# Changing a minibinder against a metal-sensitive transcriptional regulator

The target is a metal-sensitive transcriptional regulator from Actinomycetota.

Target sequence: MTDTETSDTKTSDTKTNKATGSSDERTGSYGYRKDELRKRLSRIEGQVRGIGRMVEDEKYCVDILTQIAAVRAAVDRVALGVMEDHMKGCMAEAASSDDAAAHLGELMDVLERFVALRR

Starting binder sequence: DELREYLEESAEEVVEFLKEEIEEYEQEIEDQLDLVEEDPDVDEEISAEFIEDQKEKIERVKRIVAMLQSFVASLMAQ

Structure prediction before any mutation:
């Protein structure tokens, strides 16, 4: 049974009822993201163990391959989320800085590594 | 100024790569939808999860591309 409910888009945070401005920006903090990443990775661990059971049960290979593809997509989704969150931070810092080229250079270093790992 | 041109060219190459990844994800979604339609033995729940993950990846990559293009445009305007 899959846990598709939540679509956990905790709209986190739309928080737009923020009469107090941005005092509710508990985001971006490494701590909040850390918990979400751990939950996602824990689910992926369960999916991998499920594949192990399919192998033990000698399930049809097409079903096993399909499940492997789903795990691979889930891992990739985590990687893209990590990268997107990093870019949001870089852009927020660039907006408050006089040196946009330096911030872009730092971001490009990370993006080039990200791209290289995906080739 | 040479640094700015280098960064712009590097960003354009990254954007191009990411757009190609979007096309690959879109193709994978189409391929999976075709498989579900043609093969009744395919597990629909596993396929739906895969397709949803691919759609979410596409949206994230589009945001990354838009942010990078906006950043480059801001740099070049200075």
């Amino acid at each position: 049974m899959t846990d598709t409910e939540t679509s956990d888009t905790k709209t986190s945070d739309t928080k737009t009822n923020k009469a107090t401005g941005s005092s509710d920006e508990r985001t971006g903090s490494y701590g909040y993201r850390k918990d979400e990443l751990r939950k996602r990775l824990s689910r992926i661990e369960g999916q991998v163990r499920g594949i192990g059971r399919m192998v033990e049960d000698e399930k049809y290979c097409v079903d096993i391959l399909t499940q492997i593809a789903a795990v691979r997509a889930a891992v990739d989704r985590v990687a893209l989320g990590v990268m997107e969150d990093h870019m949001k931070g870089c852009m927020a810092e660039a907006a408050s800085s006089d040196d946009a080229a330096a911030h872009l250079g730092e971001l490009m270093d990370v993006l080039e590594r990200f791209v290289a790992l995906r080739r | 100024d040479e640094l700015r041109e280098y960064l712009e060219e590097s960003a354009e190459e990254v954007v191009e790569f990411l757009k190609e990844e979007i096309e690959e994800y879109e193709q994978e979604i189409e391929d999976q939808l075709d498989l579900v339609e043609e093969d009744p033995d395919v597990d629909e729940e596993i396929s739906a999860e895969f397709i949803e993950d691919q759609k979410e990846k596409i949206e994230r990559v589009k945001r990354i591309v838009a942010m990078l293009q906006s950043f480059v445009a801001s740099l070049m305007a200075q």

All structures and shifts in binding described here are computational predictions, not experimental observations.

Step 1. With I46->V/F71->I, the binder outperforms the starting design in silico, and both changes are carried forward. On the binder's second helix, the shorter V46 still rests against target T66 and Q67. Further along, I71 keeps target L104 but trades A94 and L107 for M91. Both sites stay hydrophobic with less bulk, though neither change can be credited alone.

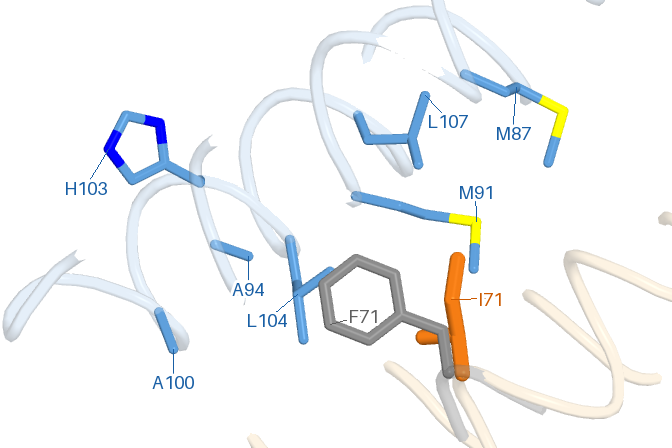
F71->I near target M91, A94, L104 and L107, with the old side chain gray, the new one orange and target residues blue. The close-ups each come from a single predicted structure, whose polar contacts are dashed; the text counts only contacts that most of the models share.

Step 2. Q54->L underperforms the best design so far by a wide margin in silico and is dropped. The glutamine only grazes target A73, and leucine finds no lasting partner. Binder V46 also loses target T66, and binder D53 loses target A73, so the cost may come from disturbed packing along the helix.

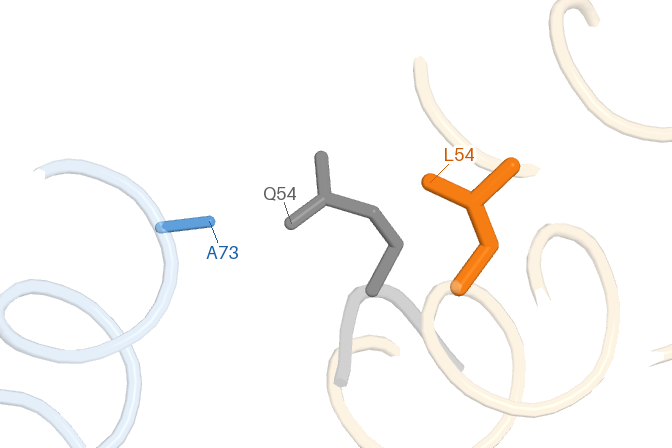
Q54->L beside target A73.

Step 3. V14->L/F17->N, on the binder's first helix, underperforms in silico and is set aside. L14 reaches beyond target V115 to M108, L111 and E112, while binder A11 loses target M108. N17 keeps target V115 but gives up the ring's contacts with R118 and R119. Lost aromatic surface or crowding by leucine could be responsible.

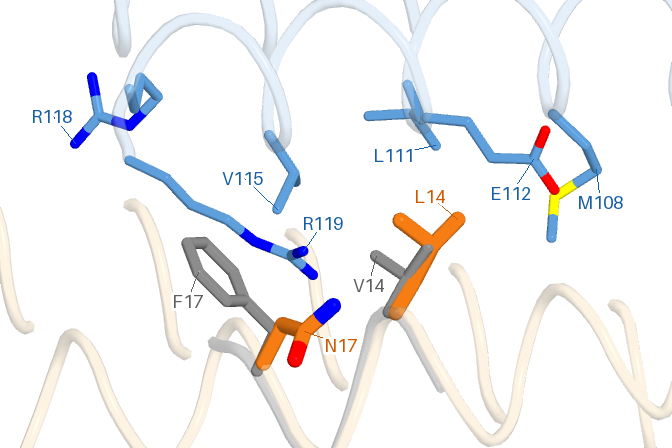
V14->L/F17->N with target M108, V115, R118 and R119.

Step 4. R63->L roughly matches the best design so far in silico and is not adopted. Leucine still touches target E84 but cannot form the arginine's salt bridge, which suggests that this charge pair is dispensable here.

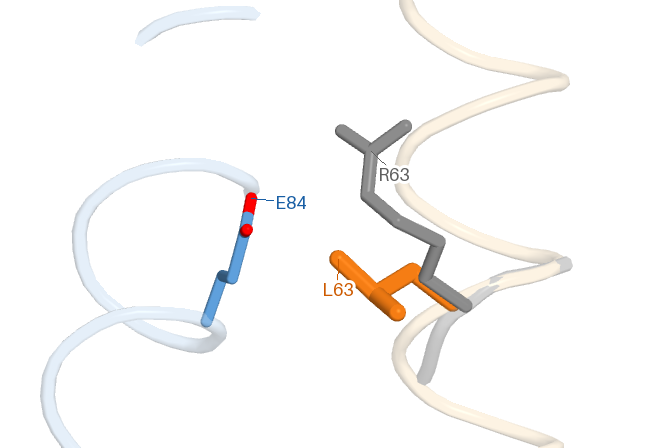
R63->L beside target E84.

Step 5. E49->W makes little difference in silico, so the binder keeps E49. The salt bridge to target R43 disappears and tryptophan gains no stable contact in return. This bridge, too, seems to contribute little.

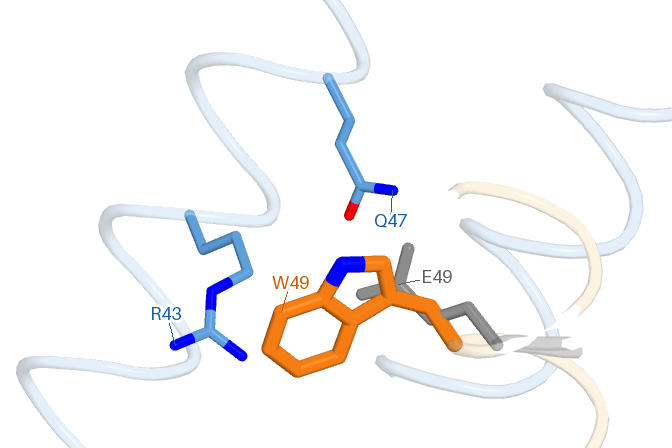
E49->W near target R43 and Q47.

Step 6. E8->I/K57->M heavily underperforms in silico and is discarded. Binder position 8 has no persistent target contact before or after. M57 lies against target D76, R77 and L80 as lysine does, but being uncharged, it loses the salt bridge to D76.

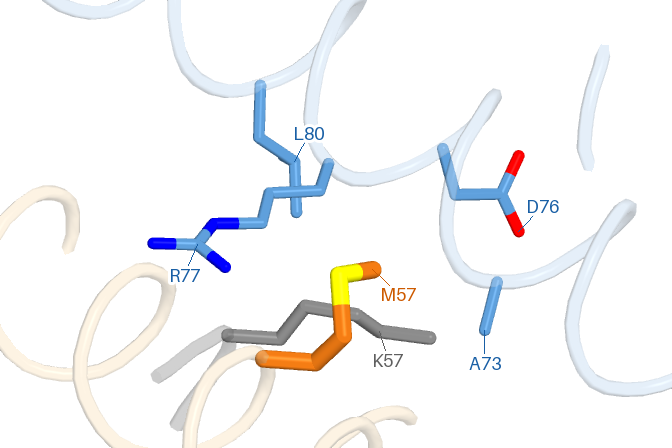
K57->M among target A73, D76, R77 and L80.

Step 7. K57->M alone also underperforms by a large margin in silico, so the penalty does not require the change at binder position 8. Methionine retains target R77 and L80 but loses D76, as does binder Y25, which had hydrogen-bonded to it. The lysine stays, and its charge plausibly organizes this polar cluster.

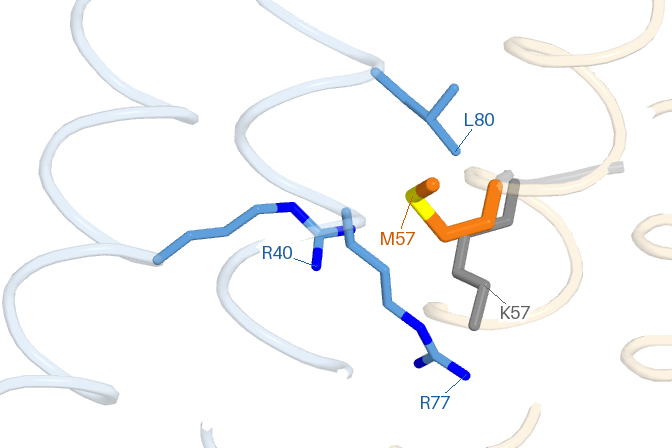
K57->M near target R40, R77 and L80, with the old binder laid onto the new pose.

Step 8. L3->F/F50->Y outperforms in silico and becomes the best design so far. Where L3 only brushes target A101, the larger F3 sits against A101 and G105. Y50 covers target A69, A70 and A73, just as F50 does. Such small target residues may leave room for flat rings, but the gain belongs to the pair of changes.

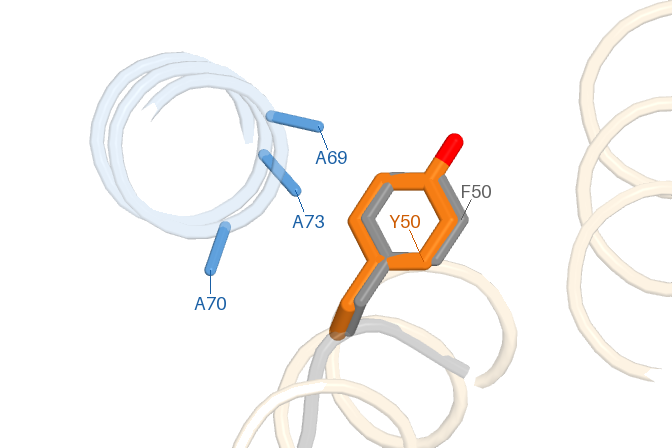
F50->Y against target A69, A70 and A73.

Step 9. With Y25->W, the design underperforms in silico, and tyrosine is retained. Its hydroxyl hydrogen-bonds to target D76 and R118, whereas tryptophan merely skims R118. A larger ring apparently cannot replace a group that both donates and accepts hydrogen bonds.

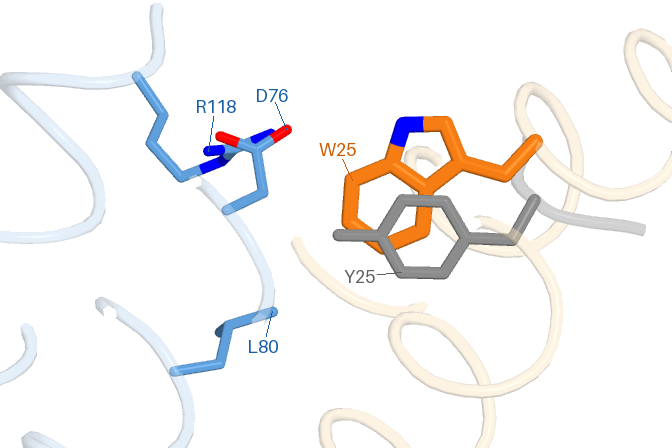
Y25->W near target D76, L80 and R118.

Step 10. Y25->F/K57->A underperforms severely in silico and is rejected. F25 lacks the hydroxyl that bonds to target D76 and R118, and A57 loses the salt bridge while scarcely reaching target L80. Stripping target D76 of these polar partners is a likely cause, consistent with steps 7 and 9.

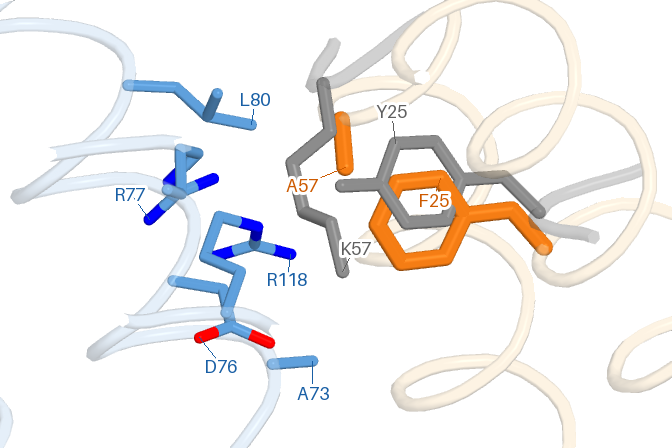
Y25->F/K57->A with target D76, R77, L80 and R118.

Step 11. I71->H outperforms the best design so far in silico and is kept. Histidine holds on to target L104 but loses M91 in this model. Elsewhere, binder L7, V14 and L75 gain target A101, M108 and A100, respectively. The histidine's own contacts do not explain the gain, which may reflect better seating of both helices.

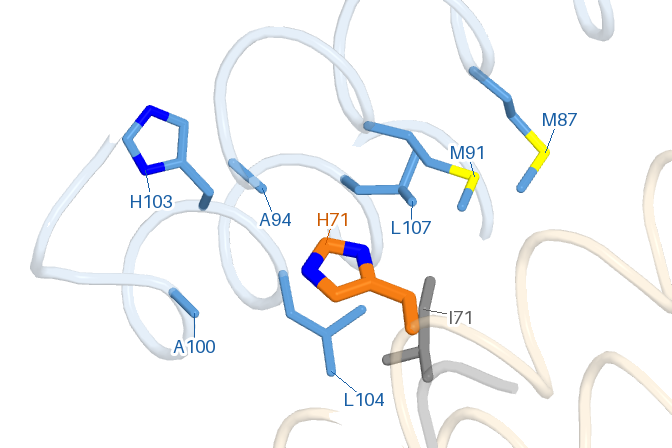
I71->H near target M91, A100 and L104.

Step 12. E56->D/K57->Y greatly underperforms in silico and is dropped. Beforehand, E56 leans on target R77 and K57 pairs with target D76. Afterward, the binder cannot be placed reliably, so there are no new contacts to interpret. Step 7 makes loss of the lysine the main suspect.

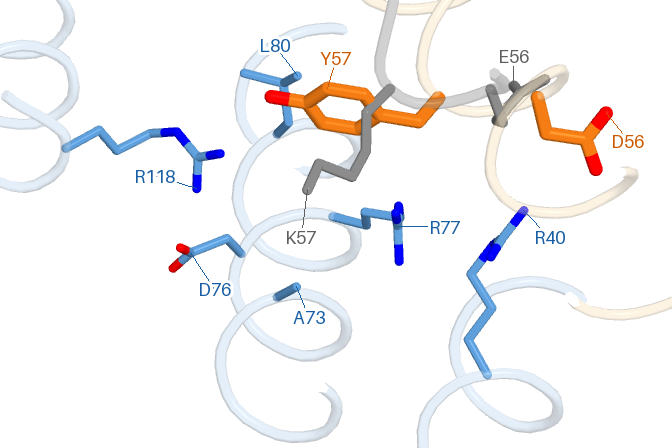
E56->D/K57->Y with target R40, D76, R77 and L80.

Step 13. R63->L/I64->S underperforms sharply in silico, and neither change is kept. The modelled placement is too uncertain to read. I64 normally nestles against target M83, E84 and M87, a largely hydrophobic surface that small, polar serine would cover poorly. Since R63->L alone is about neutral in step 4, I64->S is the likelier cause.

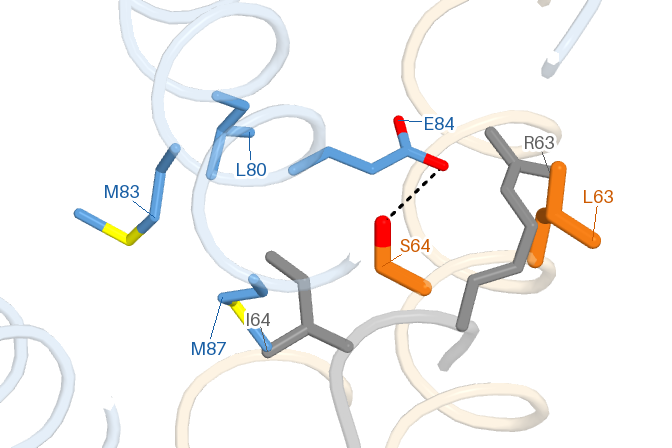
R63->L/I64->S near target L80, M83, E84 and M87.

Step 14. R60->I outperforms in silico and is carried forward. The arginine forms a salt bridge with target E84 but sits close to the positive target residues R40 and R77. Isoleucine instead fits against target R77, L80 and E84. Binder E56 gains bridges to target R40 and R77, while binder D53 loses its bridge to the latter. Relief of repulsion, together with nonpolar packing, probably outweighs the losses.

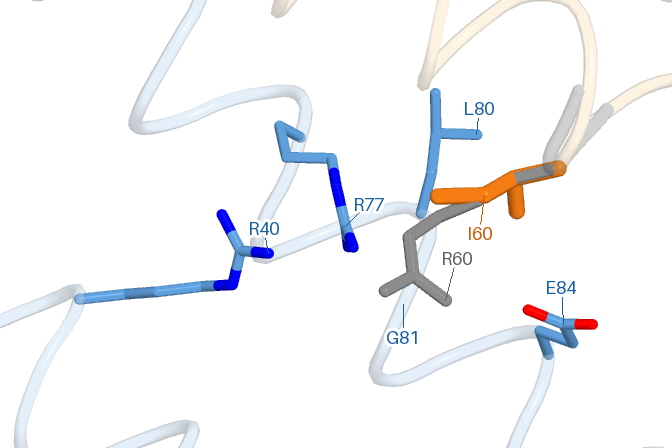
R60->I among target R40, R77, L80 and E84.

Step 15. Q54->N/E56->A comes out about level in silico and is not taken up. N54, like glutamine, only grazes target A73. A56 touches target R77 but forfeits the bridges to R40 and R77. Binder D53 regains its bridge to target R77, which may compensate.

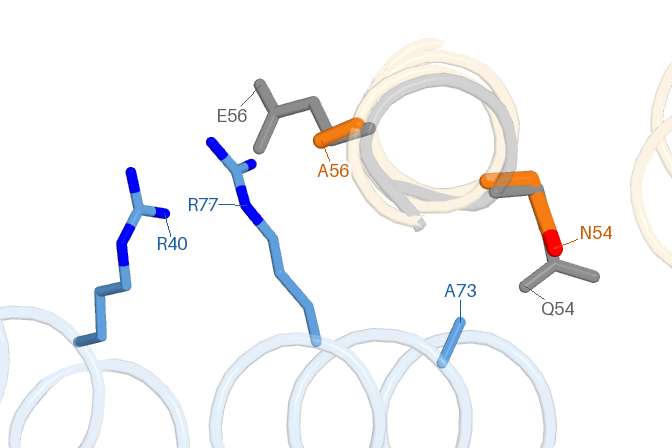
Q54->N/E56->A with target R40, A73 and R77.

Step 16. With F17->H/K57->Y, the design strongly underperforms in silico and is discarded. H17 keeps target V115 but loses R118 and R119. Y57 hydrogen-bonds to target R118 and still touches D76 and L80, without the salt bridge. The new bond seems a poor substitute for the charge, though either change may contribute.

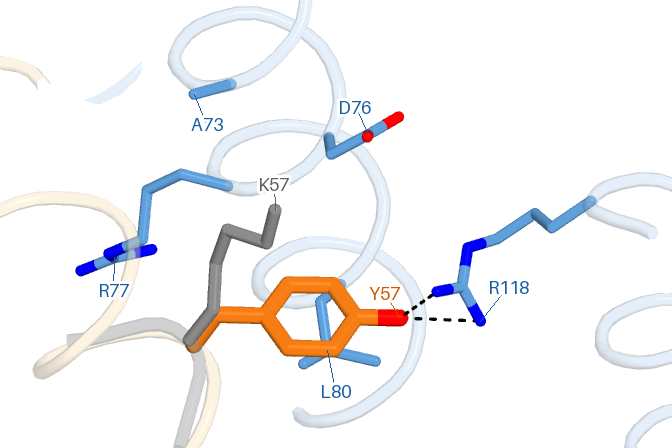
K57->Y near target D76, R77, L80 and R118.

Step 17. L68->F underperforms in silico, so leucine remains. Both side chains contact target M108 and L111, but with the ring present, binder A11 and V14 lose target M108 and binder L7 loses target A101. The extra bulk may displace the binder's first helix.

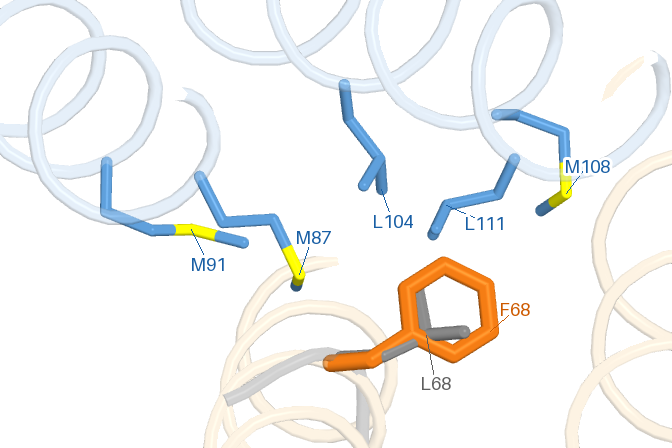
L68->F among target M87, L104, M108 and L111.

Step 18. Q54->F underperforms the best design so far in silico and is set aside. The ring makes fuller contact with target A73 than glutamine does, but binder D53 loses that residue and binder V46 loses target T66 and Q67. As in step 2, a hydrophobic replacement seems to unsettle packing along the helix.

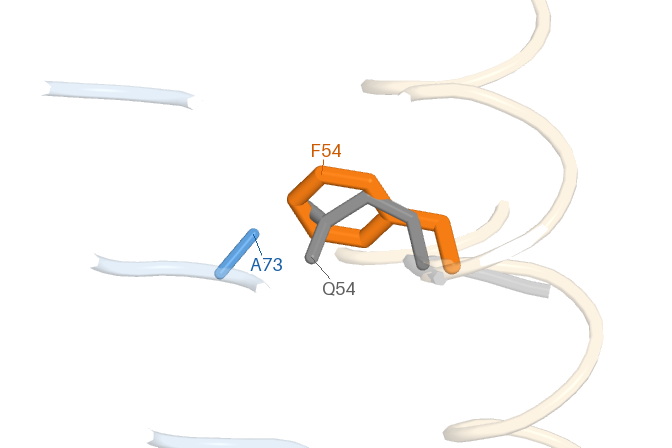
Q54->F beside target A73.

Step 19. V14->L/E56->D underperforms in silico and is not kept. L14 adds target L111 and E112 to its contacts, while the shorter D56 bridges to target R77 but no longer R40. Binder F17 loses target R118, and binder Y25 loses its bond to target D76. Both designs containing L14 underperform, but that change is never tested alone.

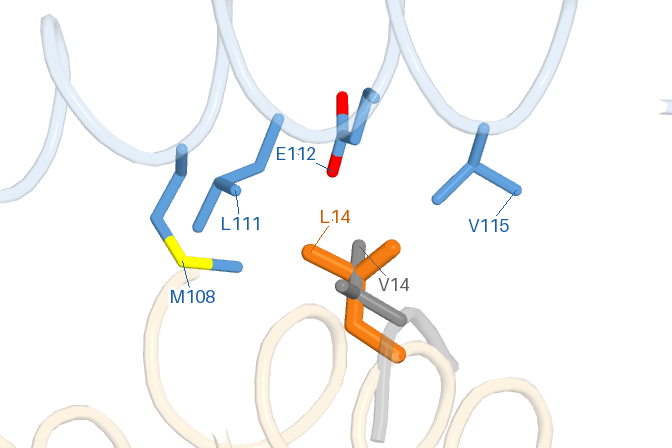
V14->L near target M108, L111, E112 and V115.

The overall best design comes from step 14. It carries L3->F/I46->V/F50->Y/R60->I/F71->H and far outperforms the starting design in silico.

Final binder sequence: DEFREYLEESAEEVVEFLKEEIEEYEQEIEDQLDLVEEDPDVDEEVSAEYIEDQKEKIEIVKRIVAMLQSHVASLMAQ

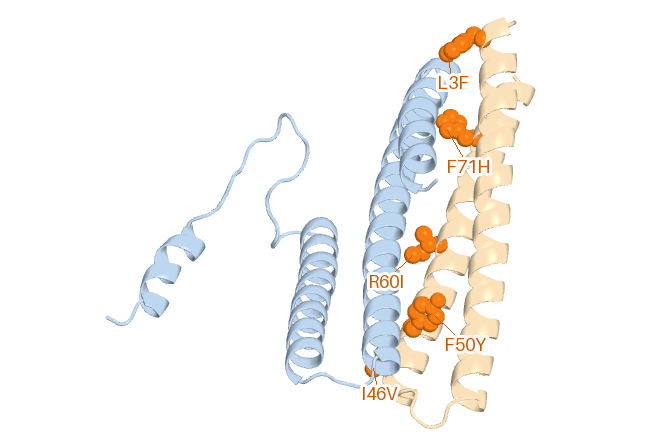
The whole final complex, with the target pale blue, the binder pale orange and side chains that differ from the start as orange spheres.

The predictions favor a binder that gives target D76 polar partners: lysine at binder position 57 for a salt bridge, and tyrosine at 25, which also hydrogen-bonds to target R118. Nearby, they prefer isoleucine to arginine at binder position 60, beside target R40 and R77. The salt bridges from binder E49 and R63 appear individually dispensable, as may those from E56 when D53 compensates.

The rest of the modelled interface calls mainly for well-fitted nonpolar surface. Binder I64 and L68 supply aliphatic side chains for target M83, M87, M108 and L111. Binder F3, F17 and Y50 lay rings against target A101, V115 and the alanines around A70, respectively, although their individual contributions are untested. At binder position 71, histidine is favored over isoleucine. The predictions argue against neutral replacements for binder K57, tryptophan at 25, leucine or phenylalanine at 54, phenylalanine at 68 and, less certainly, serine at 64 or leucine at 14.